A helical surface that mixes acidic, basic and nonpolar side chains poses a problem for any binder. Covering the nonpolar groups is favorable, but each charged or polar group that loses its water needs a new partner. The target here, a DinB-like domain-containing protein from Paenibacillus, presents such a surface to a nanobody.

Target sequence: MEIELEVIQSMLVKFKSEGKWTLQAISQLSEEDITWSPNQESNSIANLVAHIRGCVHSRIETIFYDIADSRDRDKEFEYGLKMSIEEAYNMTKESFDIIIQYLEHLSFNPNLLLSQPFTNRPLLYSVK

Starting nanobody: QVQLVESGGGLVRTGGSLRLSCAASGSSSRINYAKWYRQAPGLQREWIATIISSGGTFYASSVEGRFTGSRENEETVYLYLNNLEPEDTAVYYCEVSLLRDIDDYWGQGTQVTVSS

The two are predicted to dock like this:
Amino acid sequence: MEIELEVIQSMLVKFKSEGKWTLQAISQLSEEDITWSPNQESNSIANLVAHIRGCVHSRIETIFYDIADSRDRDKEFEYGLKMSIEEAYNMTKESFDIIIQYLEHLSFNPNLLLSQPFTNRPLLYSVK
Amino acid sequence: QVQLVESGGGLVRTGGSLRLSCAASGSSSRINYAKWYRQAPGLQREWIATIISSGGTFYASSVEGRFTGSRENEETVYLYLNNLEPEDTAVYYCEVSLLRDIDDYWGQGTQVTVSS
């Protein structure tokens, strides 16, 4: 249990710093930069932002928080997906904030790590 | 400049109920998440509830089943305190994250006192 808590604390530090830097980077982009991709097989920044938000929805909000699943996974990978700077910023902030809240929730309630033997796929393995 | 104001505290008898309110002002951004904490005299601040933008709510085991968080609108959240016990006596604080804002904000707190 102590090793799992140390991993959670390390992830908290990492997500908090990476979240801040990612938001600052998004604020410097144009909408063209956000929607650009070199071809139909490559993800744009818009695709990545939407995909991360969708993963957070299905992996955290739906599974742990019992929020009804409203994810449209195919839309996340749509070629030419348009996204404003404000949308990209807000989706990214929501994603990082929800991840951070979930990790803090686990650190406050470490028995959640032990009391779910049915789940061999903790959030750590499903976030890429 | 963003300011948070907690309100709704007061003196209540054991078994009573209160509704706490946390309102953000001075920003056009909406609340992304809100967290409730409490601090009893001589103890460390304790997390008790979280309300996220999608409507999810989470509670510490000490209050689960008795306290209910909800979002009123983009700038205001509530915490309903039911079946209060003397051990719930504390100053209650909210902390919020706003969209389009990298900082988190804290209120000054509202006192809840539960008498025997």

All structures and binding outcomes described here are computed predictions, not measurements. Residues are numbered sequentially along each chain, without an antibody numbering scheme. Mutations are always in the nanobody, and each trial is compared with the reference, the best design up to that point.

The first trial puts G56D into CDR2, and the modelled interaction gets much weaker. G56 only grazes target I67, and the aspartate variant has no reliable pose. So small a contact does not explain the loss, which may reflect a need for glycine's compactness or backbone freedom.

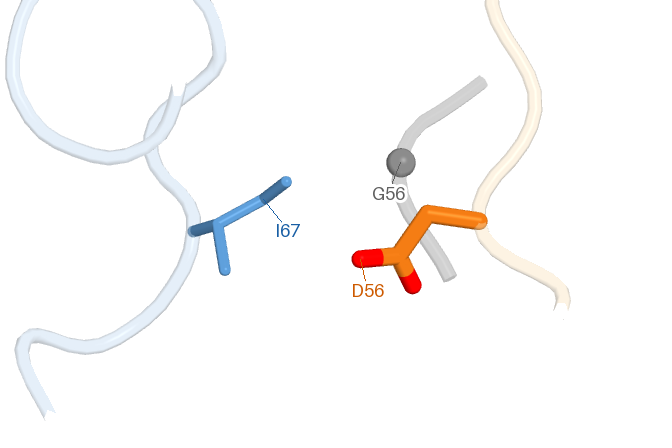
G56D beside target I67, with the old side chain in gray, the new one in orange and target residues in blue. Each close-up shows one of several predicted models, with close polar atoms joined by dashes; the text follows the consensus of the predictions, so the two can differ.

N32H+G56Y is expected to reduce affinity. In the reference, N32 of CDR1 hydrogen bonds to target D97, while G56 lies at the edge of target I67. With rings at both positions, the nanobody cannot be placed with confidence, and either mutation could be responsible.

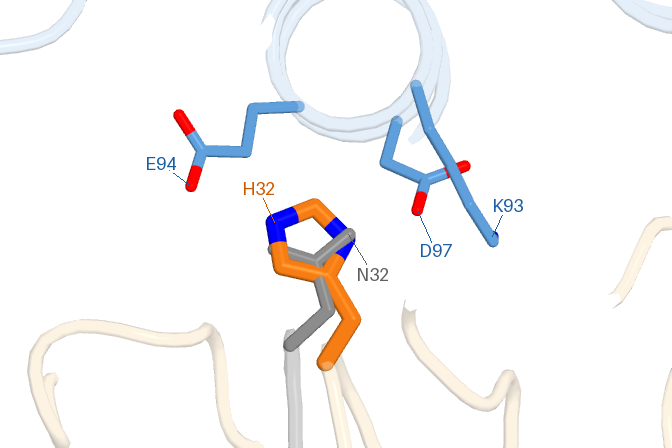
N32H with target K93, E94 and D97.

With R100I in CDR3, the modelled interaction gets weaker. Arginine rests against target E86 and makes a backbone hydrogen bond to target N90, whereas isoleucine finds no lasting contact. The neighboring D101 also loses its backbone bond to target K93. A short, β-branched side chain may hold this stretch of loop less well against the helix.

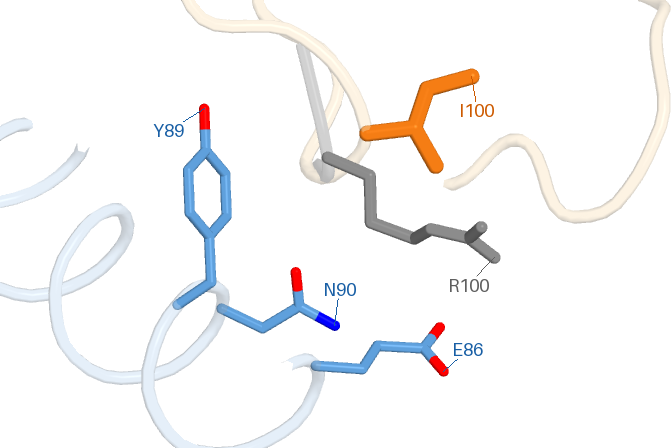
R100I with target E86, Y89 and N90.

Y33T+I102D is expected to reduce affinity sharply. Y33 in CDR1 lies against target D97 and Q101, and I102 in CDR3 against target K20. The variant has no dependable pose. Both mutations remove nonpolar surface, a plausible cause, but their effects cannot be separated.

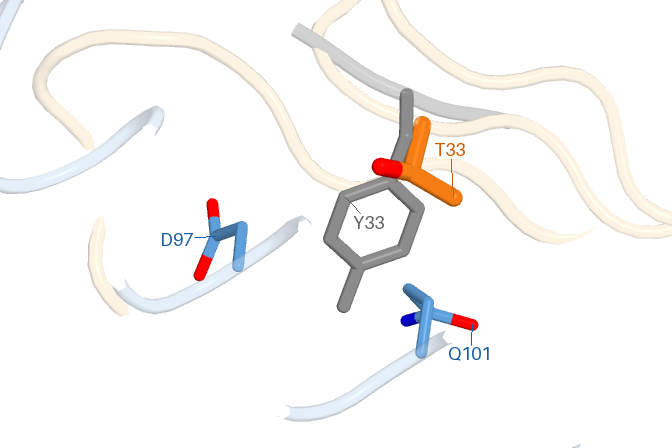
Y33T with target D97 and Q101.

The next trial is T57I+L99N, and the modelled interaction gets stronger, making this variant the reference. In CDR2, T57 has no stable contact, while I57 brushes target Y65. In CDR3, N99 packs against target N90 as leucine did, and its amide may better suit these polar surroundings. Elsewhere, nanobody N32, T50 and F58 gain packing against target D97, H105 and F64, respectively. The credit belongs to the pair.

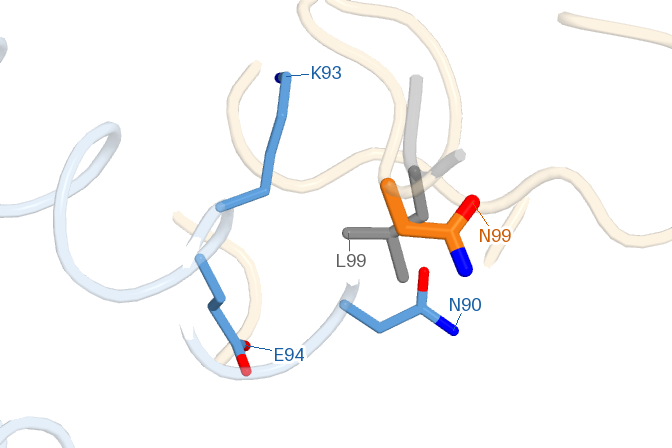
L99N with target N90, K93 and E94.

T50Q, in CDR2, makes the modelled interaction much weaker. Threonine both packs against target H105 and hydrogen bonds to it, but glutamine only skims target Y65, Q101 and H105. Although nanobody I52 gains a contact with target Q101, N32 and K35 in CDR1 lose packing. The longer side chain probably fits poorly in a space suited to a small hydroxyl-bearing residue.

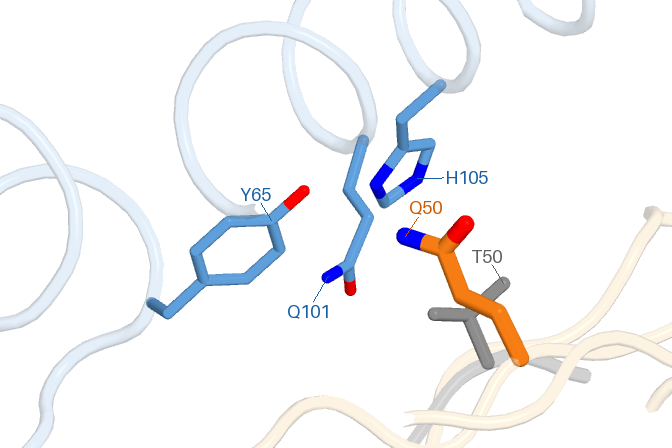
T50Q with target Y65, Q101 and H105.

G56P is expected to reduce affinity greatly. Proline does pack against target Y65, and nanobody D103 gains a salt bridge to target K20. However, N32 loses its packing and S53 its hydrogen bond at target E94, and T50 no longer packs against target H105. As with aspartate and tyrosine, the replacement may disturb a loop shape that depends on glycine.

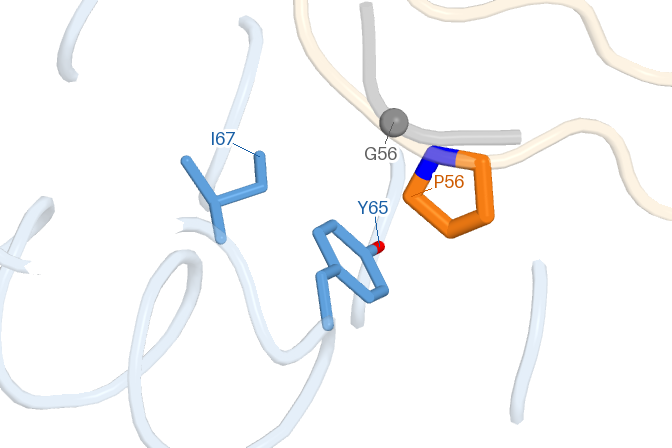
G56P with target Y65 and I67.

When N32R+F58H is introduced, the modelled interaction gets much weaker. In the reference, N32 contacts target E94 and hydrogen bonds to target D97, while F58 in CDR2 sits against target F64, H105 and L112. No trustworthy pose emerges for the variant. Arginine may be too long despite its complementary charge, or histidine too polar for the patch that phenylalanine covers.

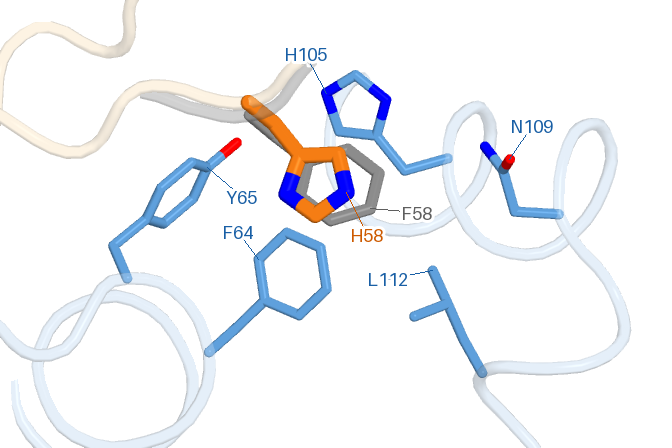
F58H, with the variant laid onto the earlier design's pose, near target F64, Y65, H105, N109 and L112.

I52L, in CDR2, is expected to enhance affinity greatly, and it is carried forward. Isoleucine contacts target Y65, whereas leucine lies against target E61 and I98, and the nanobody's pose shifts. N32 leaves target E94 and D97 to pack against target N90 and hydrogen bond to its backbone, while Y33 gains packing against target E94. Moving the side-chain branch one carbon outward seems to let the whole binding face settle differently.

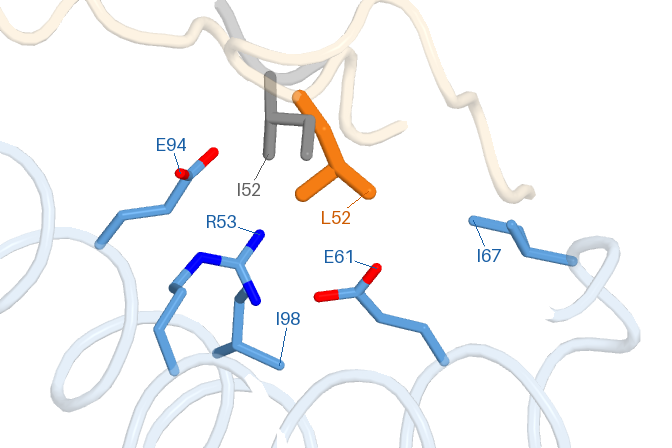
I52L, with the old binder laid onto the new pose, among target R53, E61, I67, E94 and I98.

With R30Y+S53A, the modelled interaction gets far weaker. In the shifted reference, R30 of CDR1 forms a salt bridge with target E86, and S53 of CDR2 hydrogen bonds to target E94 through both backbone and side chain. The variant cannot be placed reliably. Each mutation takes a partner from a target carboxylate, which probably contributes, although neither is tested alone.

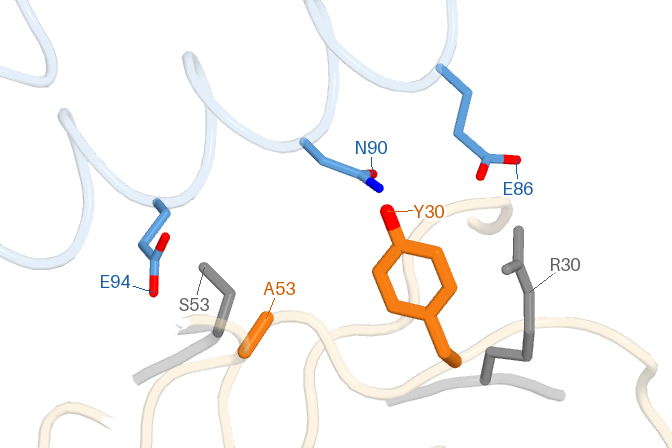
R30Y+S53A, with the variant laid onto the earlier design's pose, near target E86, N90 and E94.

R100F+D103E leaves predicted affinity about the same, and the reference stands. Phenylalanine keeps arginine's packing against target I85, E86 and Y89 and adds target S27, while nanobody N99 gains a hydrogen bond to target E86. The backbone bonds from position 100 to target N90 and from position 103 to target K93 persist. Position 100 therefore seems to need reach and packing surface more than positive charge.

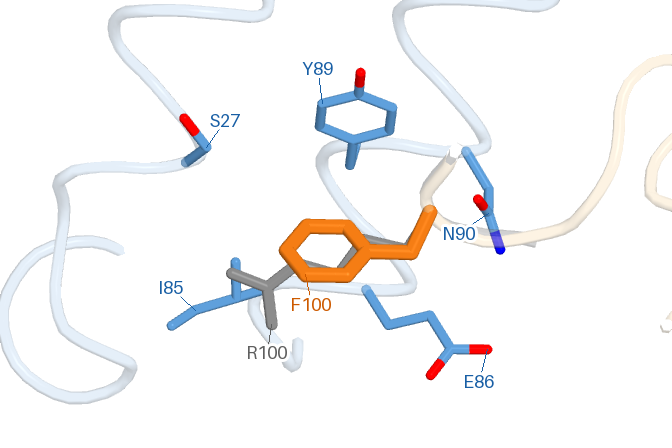
R100F with target S27, I85, E86, Y89 and N90.

The pair F58I+D101V is expected to reduce affinity. I58 retains packing against target Y65 and I67, but V101 loses aspartate's backbone bond to target K93 and only grazes that lysine and target Y89. Nanobody N99 loses packing and N32 its bond to target N90, while framework residues gain contacts with target H105 and F108. A loosened CDR3 is a plausible cause, though F58I may share the blame.

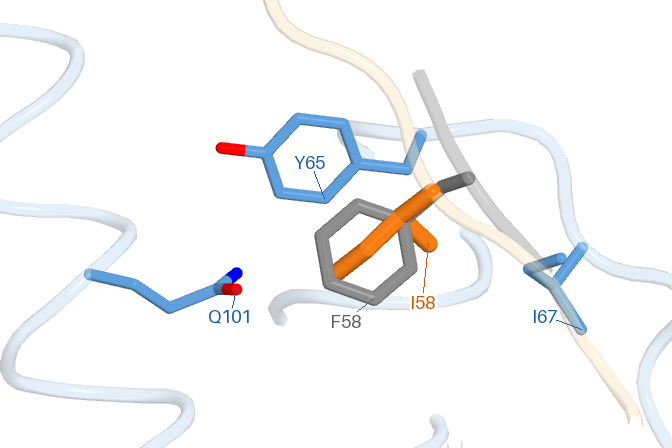
F58I with target Y65, I67 and Q101.

In the S97E trial, the modelled interaction gets much weaker. This CDR3 serine hydrogen bonds to target K93. Glutamate could in principle form a salt bridge there, yet the variant has no well-defined pose. The loop's backbone already gathers around that lysine, so there may be room only for a small side chain.

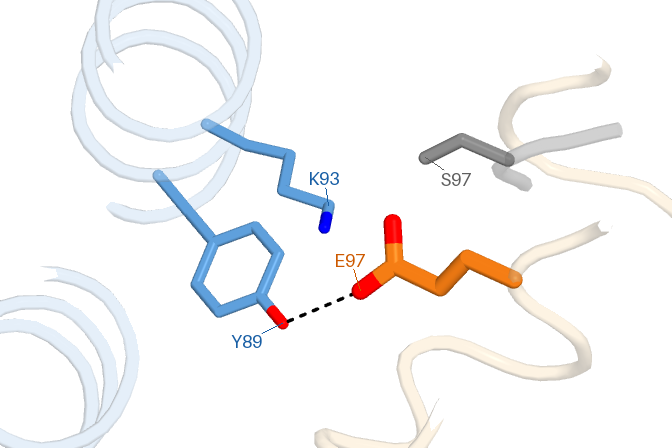
S97E with target Y89 and K93.

F58L+Y59L, in CDR2, is expected to enhance affinity, and both mutations join the reference. L58 keeps the contacts with target Y65 and I67 and also reaches target E61 and I98, which L52 touches too. L59 lightly meets target Y65, where tyrosine had no steady contact. Nanobody K35 gains packing against target D97 and Q101, and E46 against target F108. Leucine's shape may fit this patch better than a flat ring, but neither mutation is isolated.

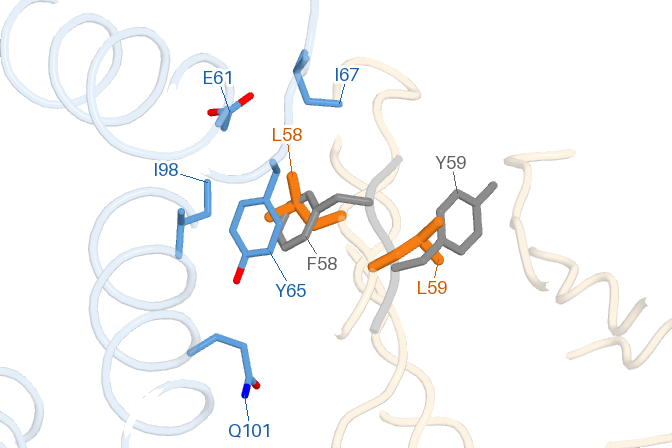
F58L+Y59L with target E61, Y65, I67, I98 and Q101.

After Y33F+L52I, the modelled interaction is essentially unchanged, and the pair is not kept. F33 covers target K93, E94 and D97 just as tyrosine does, suggesting that the hydroxyl is dispensable. I52 holds on to target I98 but gives up target E61 and E94. The contacts do not explain why reversing I52L now costs so little; the leucines at 58 and 59, or F33, may compensate.

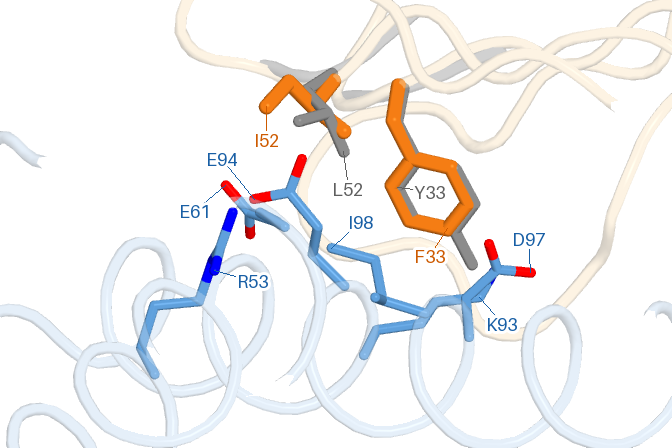
Y33F+L52I with target R53, E61, K93, E94, D97 and I98.

K35H+S97I is expected to reduce affinity by a wide margin. H35 packs against and hydrogen bonds to target D97 and Q101, but lacks lysine's salt bridge to that aspartate. I97 replaces serine's hydrogen bond to target K93 with packing against target N90 and K93. New hydrogen bonds appear elsewhere, yet nanobody N32 loses its hold on target N90. The added contacts apparently cannot replace the specific pairings removed, whichever mutation matters more.

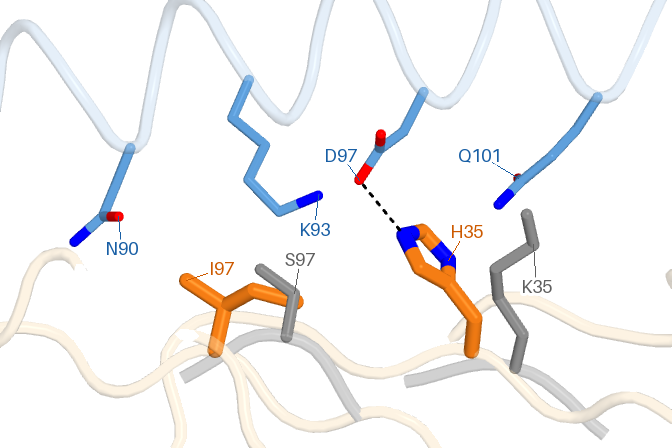
K35H+S97I with target N90, K93, D97 and Q101.

I102G makes no appreciable difference to predicted affinity, so the reference keeps isoleucine. Glycine loses the packing against target L23 and the backbone bond to target K93, but preserves the backbone bond to target Y89. In this pose, the side chain appears to contribute little.

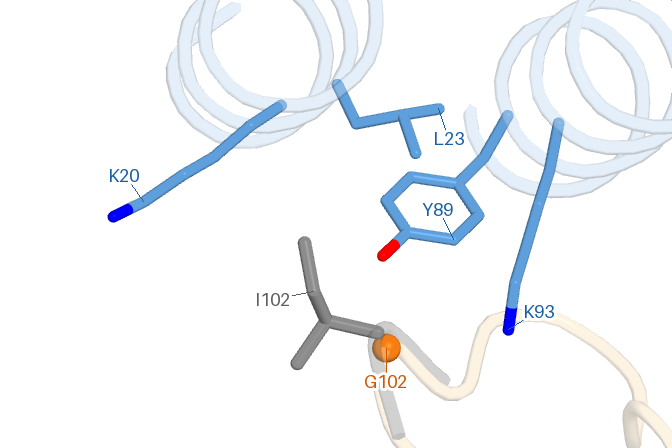
I102G with target K20, L23, Y89 and K93.

The best design overall carries I52L+T57I+F58L+Y59L+L99N. Its modelled interaction is much stronger than that of the starting nanobody, and its interface is predicted with confidence.

Final nanobody: QVQLVESGGGLVRTGGSLRLSCAASGSSSRINYAKWYRQAPGLQREWIATILSSGGILLASSVEGRFTGSRENEETVYLYLNNLEPEDTAVYYCEVSLNRDIDDYWGQGTQVTVSS

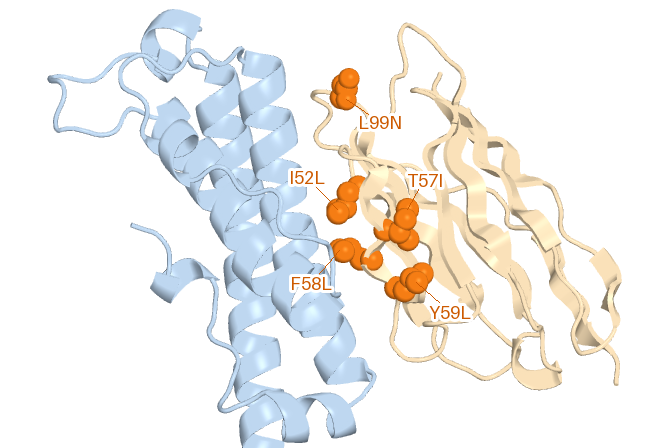
The whole final complex, with the target in pale blue, the nanobody in pale orange and side chains that differ from the start as orange spheres.

Against this target, the predictions favor a nonpolar CDR2 patch supported by closely fitted polar contacts. Leucines at nanobody positions 52 and 58 together cover target E61, Y65, I67 and I98, although isoleucine at 52 is tolerated in the later background with F33. An aromatic ring at position 33 lies across target K93, E94 and D97, while framework W47 rests against target Y65, Q101 and H105. Position 100 accepts arginine or phenylalanine, both able to reach target I85, E86 and Y89.

The favored designs also give the target's charges partners: nanobody R30 for target E86, S53 for target E94 and K35 for target D97. Target K93 is held by the small S97, the carboxylate of D104 and the CDR3 backbone, and target N90 meets the asparagines at 32 and 99. Support for several of these comes only from contacts or paired mutations.

The single mutations argue most directly against replacing G56, lengthening T50 to glutamine, putting glutamate at 97 or putting isoleucine at 100. An extra contact or an opposite charge is not enough here, and the predictions favor side chains whose size and shape leave the surrounding hydrogen bonds and salt bridges well supplied.